The binder covers a patch of a bacterial NADAR domain-containing protein made of helical segments and their adjoining loops. The surface presents a tryptophan, leucines, a methionine, a proline and alanines, interspersed with serines.

The target sequence, which may be one domain of the protein, is: MIFDGREYPTAEHAYQAGKARKEEVREWILSAPSPSLVAMAAHGLYTWDINPDWSKTKFDRMRNVLLAKFTQHEDLKALLLSTGSARLVEAGRTDNLVNRTWGEVNGKGMNMLGVLLMEVREQIRKIATSEAKEVGKKPKQASRARSRDSELVAA

The starting design is a 91-residue minibinder: MVTVTQKKKNPNVFVFVFTDDDTGEELGFLQARRKDDGTYDARAVLPDGGRAEFVEVTFDPDTNTYRFSFLYYPADDPDNPKTLEADYTVQ

Folding the sequences together gives this model.
Amino acid sequence: MIFDGREYPTAEHAYQAGKARKEEVREWILSAPSPSLVAMAAHGLYTWDINPDWSKTKFDRMRNVLLAKFTQHEDLKALLLSTGSARLVEAGRTDNLVNRTWGEVNGKGMNMLGVLLMEVREQIRKIATSEAKEVGKKPKQASRARSRDSELVAA
Amino acid sequence: MVTVTQKKKNPNVFVFVFTDDDTGEELGFLQARRKDDGTYDARAVLPDGGRAEFVEVTFDPDTNTYRFSFLYYPADDPDNPKTLEADYTVQ
Repeated sequence: MIFDGREYPTAEHAYQAGKARKEEVREWILSAPSPSLVAMAAHGLYTWDINPDWSKTKFDRMRNVLLAKFTQHEDLKALLLSTGSARLVEAGRTDNLVNRTWGEVNGKGMNMLGVLLMEVREQIRKIATSEAKEVGKKPKQASRARSRDSELVAA
Repeated sequence: MVTVTQKKKNPNVFVFVFTDDDTGEELGFLQARRKDDGTYDARAVLPDGGRAEFVEVTFDPDTNTYRFSFLYYPADDPDNPKTLEADYTVQ
């Protein structure tokens, strides 16, 4: 996927790239070949390698990464829109701070991944409506995009 | 199990992925980068919070194969390090 002028293997890579303070550290965590491994590397960063405002900016970054992911991949966009107005929940098995922040454990937690997905779903729907008005009902050529993102593991 | 790849955009960089033989679960990874003086820097994330040290690399010109050797210090048993080895054959 493309995000902020750079290509990333997955959305998790794009998200975690914002955590690293120095380019050397960023390149190291981005060398992870999978979403789970990039998250693991990012969780292991020393405090001085983490952007000092990360706790304040990480949710906005995740929102923007998700928006890019779901606008760039038509199959994922269609899947997200197909959920209608349903409440989306990230269910975690292990009761820890990460899972309570990004999801729910036994019905408890902030569910921030679900919240951001629902916001992105509405934003995409709004964009699609605006584009239909601007084009005057011309049929658009459907483009097919295939993406093999695993489940996101946010930190 | 350890699998190794050479980074396409930087041939001095090798990435080693550790997986559970029974489940296929990705447990951690190590990056080794060859410096200009021929020595290697290494950095790792490991499943138990343990650490790895780069021990050596050897190259067999007959097979075009690098052999990388690391010591793994488990977080719950750091006094009993284990040797990890991985081979990479240059095409």

All structures here are computed, and every verdict on binding is a prediction drawn from a model of the interface, with nothing measured. Each candidate makes one or more replacements in the incumbent, the best binder so far.

## Candidate 1: F29L and V45L

What happens when F29L and V45L put leucines on binder strands 3 and 4?

The candidate is predicted to bind worse than the starting design, which remains the incumbent. Neither can be placed reliably on the target, so no contacts explain the difference.

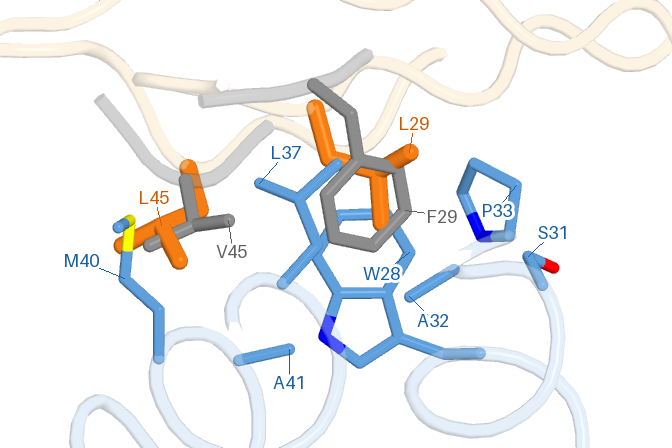
F29L and V45L are shown with old side chains in gray, new ones in orange, and target residues including W28, L37 and M40 in blue. Throughout, dashed lines are the polar contacts of just the one model drawn; the text goes by what most predictions agree on, which may be fewer bonds.

## Candidate 2: R43F

How does the design respond to R43F on strand 4?

Predicted affinity falls, and arginine stays. A flexible, charged side chain becomes a rigid, nonpolar ring, but with both binding modes uncertain, the cause is unclear.

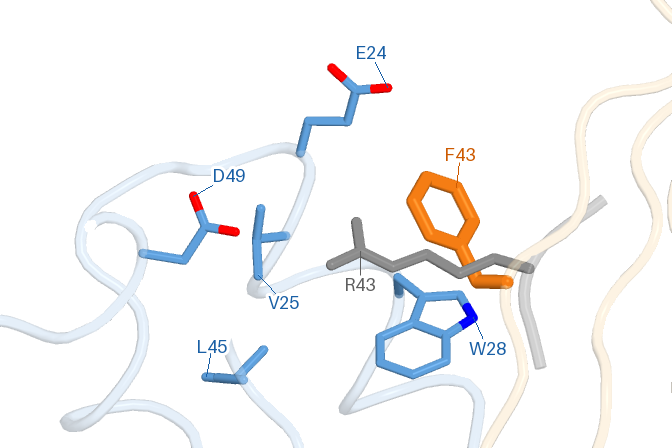
R43F appears with target residues including V25, W28 and L45.

## Candidate 3: P47G

What does P47G do in the loop after strand 4?

It is predicted to be advantageous, and this candidate becomes the incumbent. The binder now has a well-defined position on the target, although G47 itself only grazes target M40. Glycine permits backbone angles that proline forbids, so it may let the neighboring strand settle against the surface.

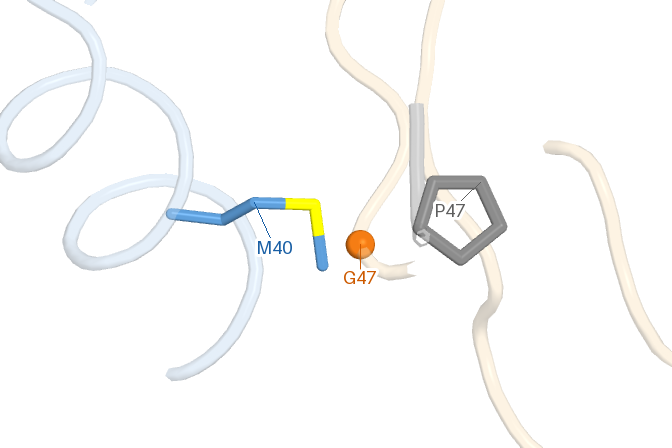
P47G is shown beside target M40.

## Candidate 4: V15K, E26M and F29L

What follows from V15K on strand 2, E26M in a loop and F29L on strand 3?

The set is expected to hurt badly and is discarded. In the incumbent, V15 rests on target P33, E26 hydrogen-bonds to target S34 and S36 while touching L37, and F29 lies against target W28, A32, L37 and A41. The candidate has no dependable placement. Methionine cannot reproduce a carboxylate's hydrogen bonds, but any of the three replacements could be responsible.

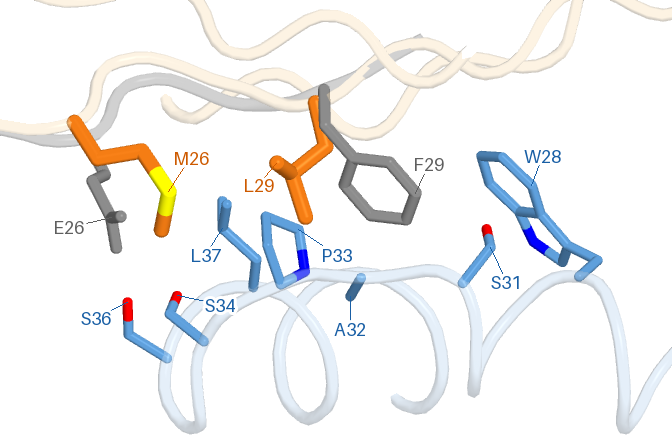
F29L and E26M are laid onto the incumbent's pose, near target W28, S34, S36 and L37.

## Candidate 5: V17W and V45N

How do V17W on strand 2 and V45N on strand 4 fare?

Predicted affinity falls sharply, so both valines stay. Binder V17 contacts target P33 and L37, while binder V45 meets target W28, M40 and A41. The candidate's position becomes uncertain, perhaps because tryptophan crowds one nonpolar site or asparagine brings an unsatisfied amide into the other.

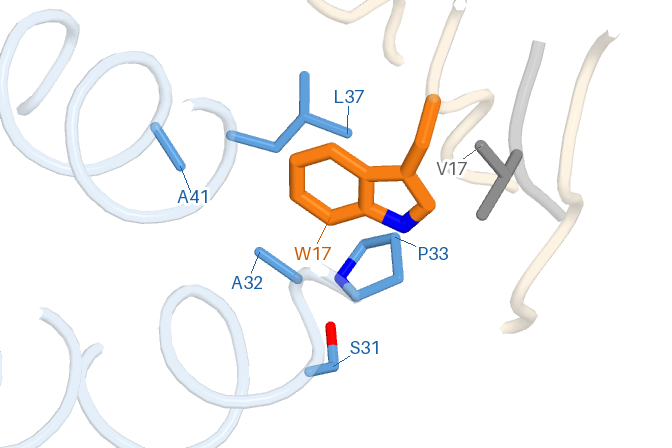
V17W is drawn with target residues including P33 and L37.

## Candidate 6: V45F

What is the effect of V45F alone?

It is predicted to be severely damaging and is dropped. Valine fits against target W28, M40 and A41, whereas phenylalanine leaves no clear binding mode. Both are hydrophobic, so the likely problem is too little room for the ring.

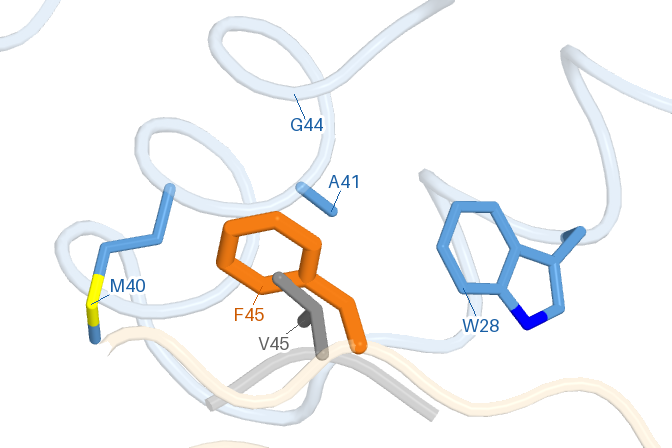
V45F appears among target W28, M40, A41 and G44.

## Candidate 7: V17Y, F29I and R43V

What if V17Y, F29I and R43V alter three strands at once?

The candidate is predicted to bind far worse, and the incumbent stands. Binder V17 and F29 share target L37, and binder F29 and R43 share target W28. Reshaping all three may disrupt this interlocking surface, but no trustworthy arrangement emerges to show which matters most.

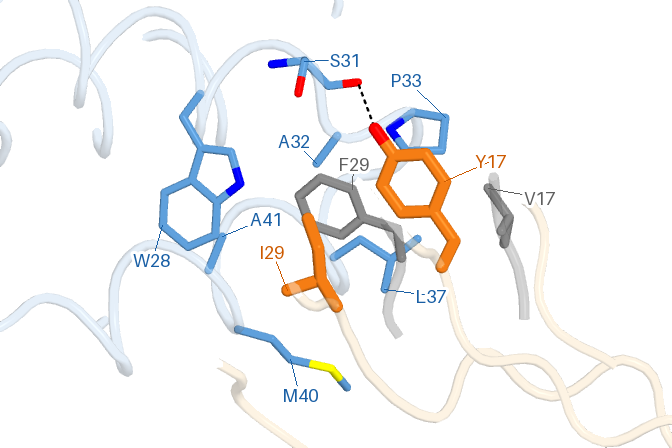
F29I and V17Y are shown with target residues including W28, P33 and L37.

## Candidate 8: R43F and G47F

What comes of adding two phenylalanines through R43F and G47F?

Predicted affinity drops steeply, and neither is kept. Binder R43 lies against target W28, and G47 just reaches target M40, but the candidate has no settled position. R43F is already unfavorable in the starting design, and G47F may also remove useful loop flexibility.

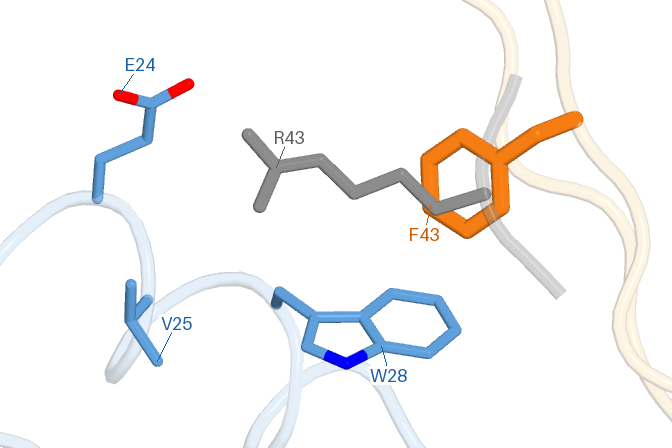
R43F is laid onto the incumbent's pose beside target E24, V25 and W28.

## Candidate 9: R43T and L46P

How does strand 4 take R43T and L46P?

The pair is expected to hurt greatly and is rejected. In the incumbent, R43 contacts target W28 and L46 brushes target M40, while the candidate cannot be placed with confidence. Threonine may lack arginine's reach, and proline, having no backbone NH, may disturb the strand.

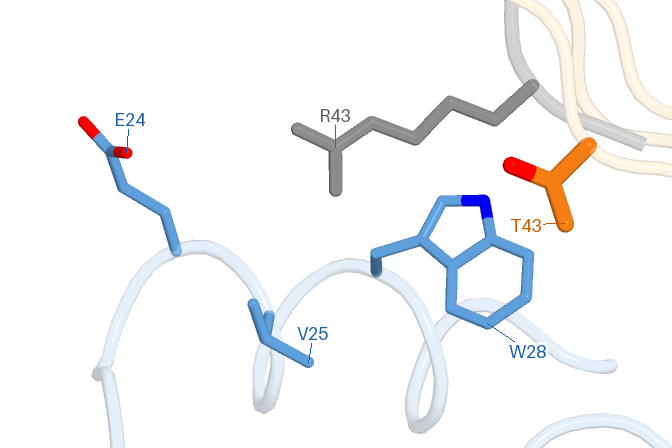
R43T is drawn with target E24, V25 and W28.

## Candidate 10: F29W

What does a larger aromatic ring, F29W, do on strand 3?

It is predicted to be highly damaging, so phenylalanine stays. Binder F29 nestles among target W28, A32, L37 and A41, and with tryptophan the binding mode becomes uncertain. The indole is probably too large for that space or poorly shaped for it.

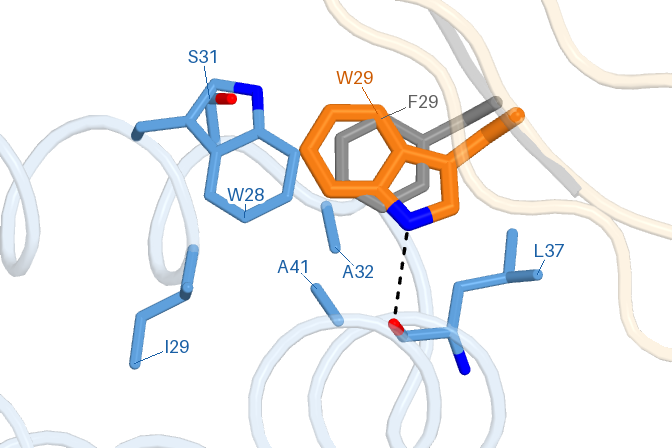
F29W appears with target residues including W28, A32, L37 and A41.

## Candidate 11: K8R

How does K8R on strand 1 compare with the incumbent?

It is predicted to be tolerated, with essentially no change, and is not adopted. Neither side chain makes a lasting target contact, and both are positively charged, which plausibly explains the indifference.

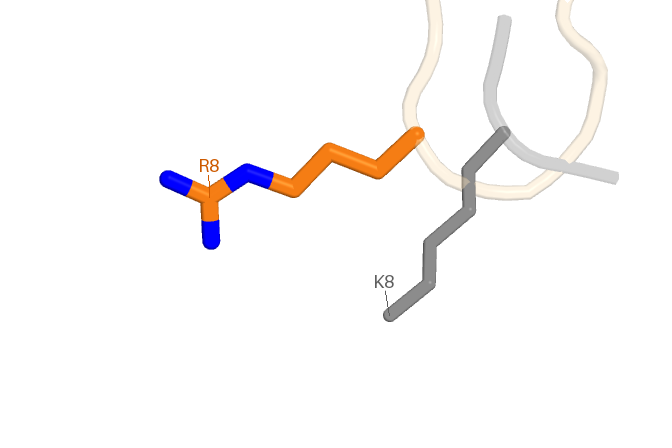
K8R is shown with no target residue close enough to draw.

## Candidate 12: E26F and R43Y

What happens when E26F and R43Y trade charges for rings?

The candidate is predicted to bind much worse and is set aside, with no reliable placement. Phenylalanine cannot make the hydrogen bonds that binder E26 forms with target S34 and S36. Tyrosine may also fit target W28 less well than binder R43 does, though the two effects cannot be separated.

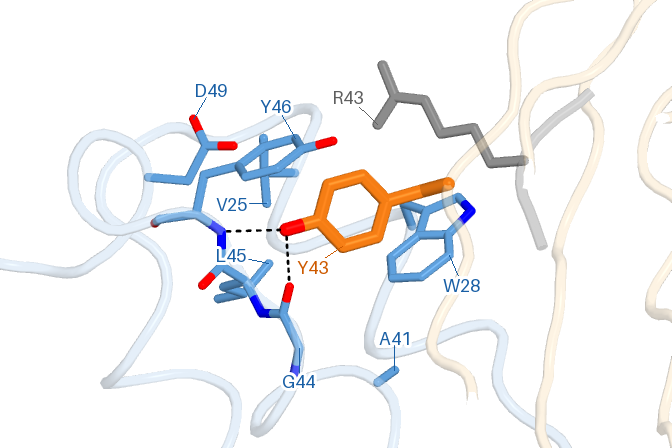
R43Y is drawn with target residues including W28, L45 and Y46.

## Candidate 13: Q31L

What is the result of Q31L on strand 3?

Predicted affinity rises, making this the new incumbent. Binder Q31 leans on target W28 and hydrogen-bonds to target S31. Leucine gives up that bond and packs against both residues. Nonpolar contact beside the indole may be worth more than a hydrogen bond that water can also supply.

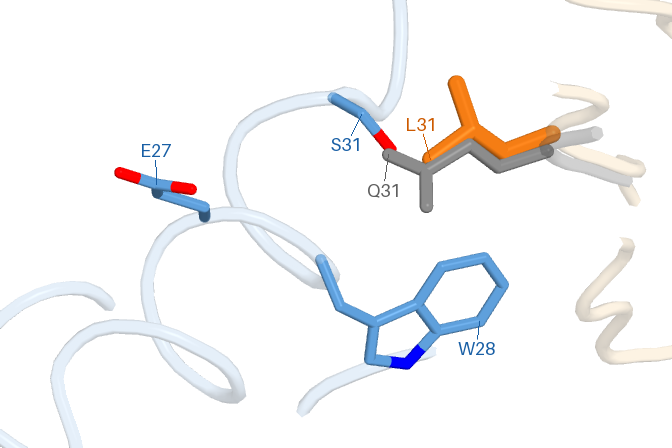
Q31L is shown with target E27, W28 and S31.

## Candidate 14: F29S

What does a small polar side chain, F29S, do on the same strand?

It is expected to hurt severely and is discarded. Binder F29 now touches target W28, A32, P33, L37 and A41, while the serine variant has no well-defined position. Serine presumably leaves this nonpolar surface unfilled. Together with F29W, this suggests a site sensitive to size and shape.

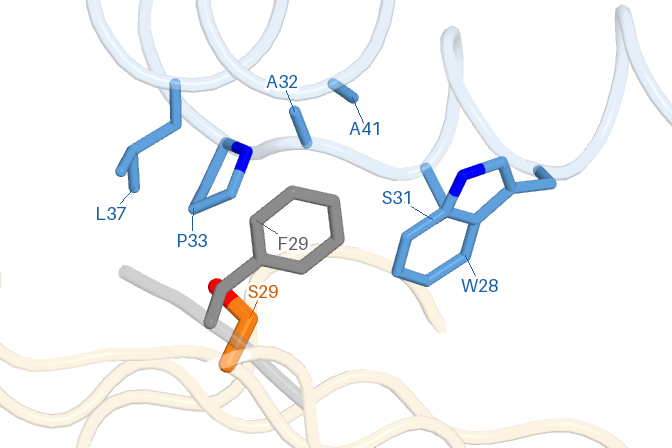
F29S is laid onto the incumbent's pose among target W28, A32, P33, L37 and A41.

## Candidate 15: F29E, L31Y and R43E

How do F29E, L31Y and R43E act together?

Predicted affinity falls a long way, and the incumbent holds. The binder adopts a different pose, in which E29 keeps only target P33 of phenylalanine's partners. Binder Y31 leaves target W28 and S31 for A32, L37, M40 and A41. Binder E43 leaves target W28 to touch S36 and L37, hydrogen-bonding to the serine. The shift may avoid burying a charge at position 29, and the new contacts apparently do not compensate.

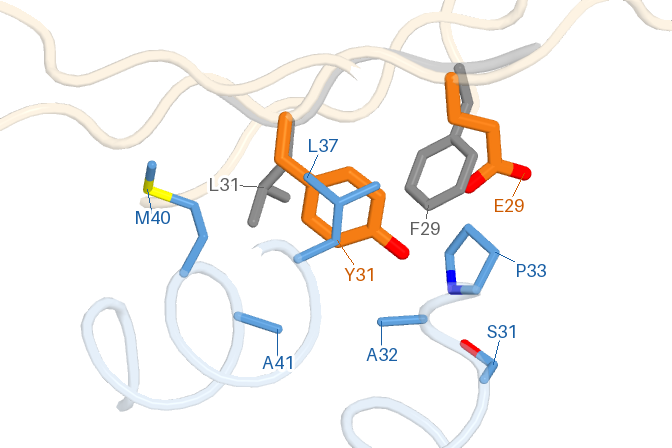
L31Y and F29E appear near target P33, L37 and M40, with the old binder laid onto the new pose.

## Candidate 16: K7E, K8R and G50A

What follows from K7E and K8R on strand 1, with G50A in a loop?

The candidate is predicted to bind better, and all three replacements enter the incumbent. Binder K7 skims target S31, whereas E7 skims target P33. Binder positions 8 and 50 have no persistent contact before or after, and V17 loses its contact with target P33. These contacts do not explain the gain. K8R alone is neutral, which points toward the other replacements or the combination.

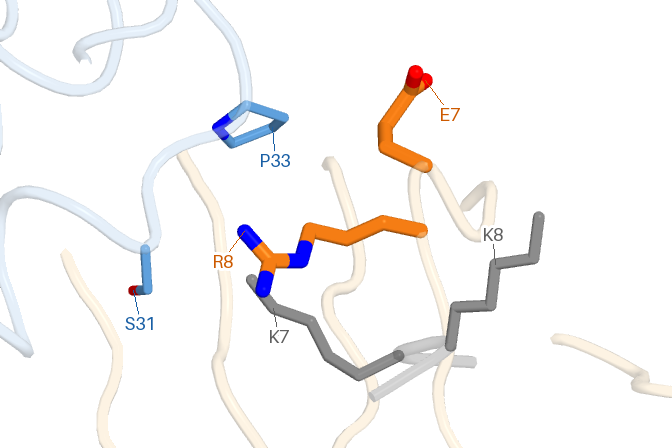
K7E and K8R appear with target S31 and P33, with the old binder laid onto the new pose.

## Candidate 17: E7K, L31I and L46E

What if the reversal E7K accompanies L31I and L46E?

The set is predicted to be very damaging and is dropped. In the incumbent, L31 rests against target W28 and S31, while E7 and L46 lightly touch target P33 and M40, respectively. The candidate's placement is uncertain. Isoleucine's branching, a charge near the methionine or the reversal could each contribute.

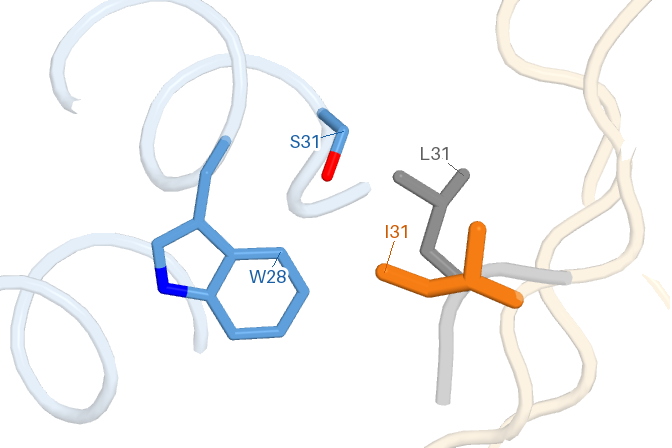
L31I is laid onto the incumbent's pose beside target W28 and S31.

## Candidate 18: V45A and R67H

How do V45A on strand 4 and R67H on strand 6 fare?

The pair is expected to help, and both are kept. Binder A45 retains valine's contacts with target W28 and A41 but not M40, and binder L31 loses its packing against target W28 and S31. Position 67 has no stable target contact in either form. A smaller residue at 45 may ease a tight fit, consistent with V45F, but neither replacement is tested alone.

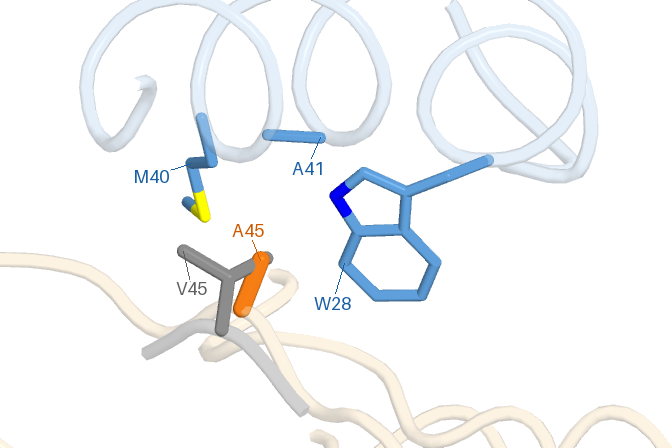
V45A is shown with target W28, M40 and A41.

## What this target wants

Candidate 18 is the best design overall, carrying K7E, K8R, Q31L, V45A, P47G, G50A and R67H. It is predicted to bind far better than the start, with a confidently modeled interface.

Its sequence is: MVTVTQERKNPNVFVFVFTDDDTGEELGFLLARRKDDGTYDARAALGDGARAEFVEVTFDPDTNTYHFSFLYYPADDPDNPKTLEADYTVQ

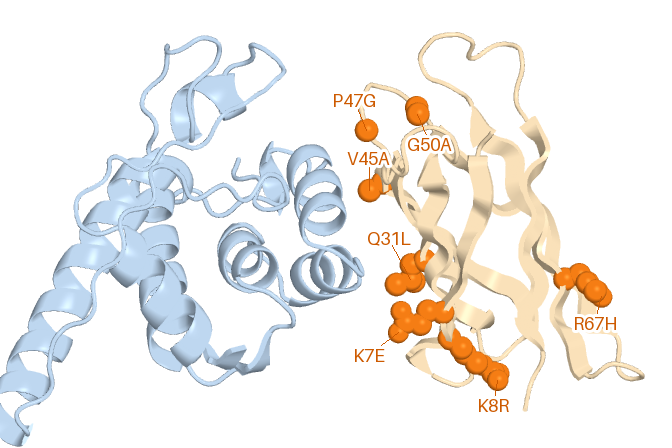
The final complex shows the target in pale blue and the binder in pale orange, with side chains that differ from the start as orange spheres.

The predictions favor a closely fitted, mostly nonpolar sheet face centered on binder F29, which meets target W28, A32, P33, L37 and A41. Compact side chains surround it: binder V15 on target P33, V17 on target L37, and A45 on target W28 and A41. Binder E26 supplies a carboxylate for target S34 and S36, and the long side chain of binder R43 lies against target W28. The evidence for positions 15, 17 and 26 comes only from contacts and combined replacements.

The predictions also favor glycine at binder position 47 and leucine over glutamine at 31, although neither carries the final interface. They argue against tryptophan or serine at 29 and phenylalanine at 43 or 45. Less directly, they discourage other replacements of F29 or R43, large rings at 17 and nonpolar residues at 26. Across this patch, fit appears to count for more than added hydrophobic bulk.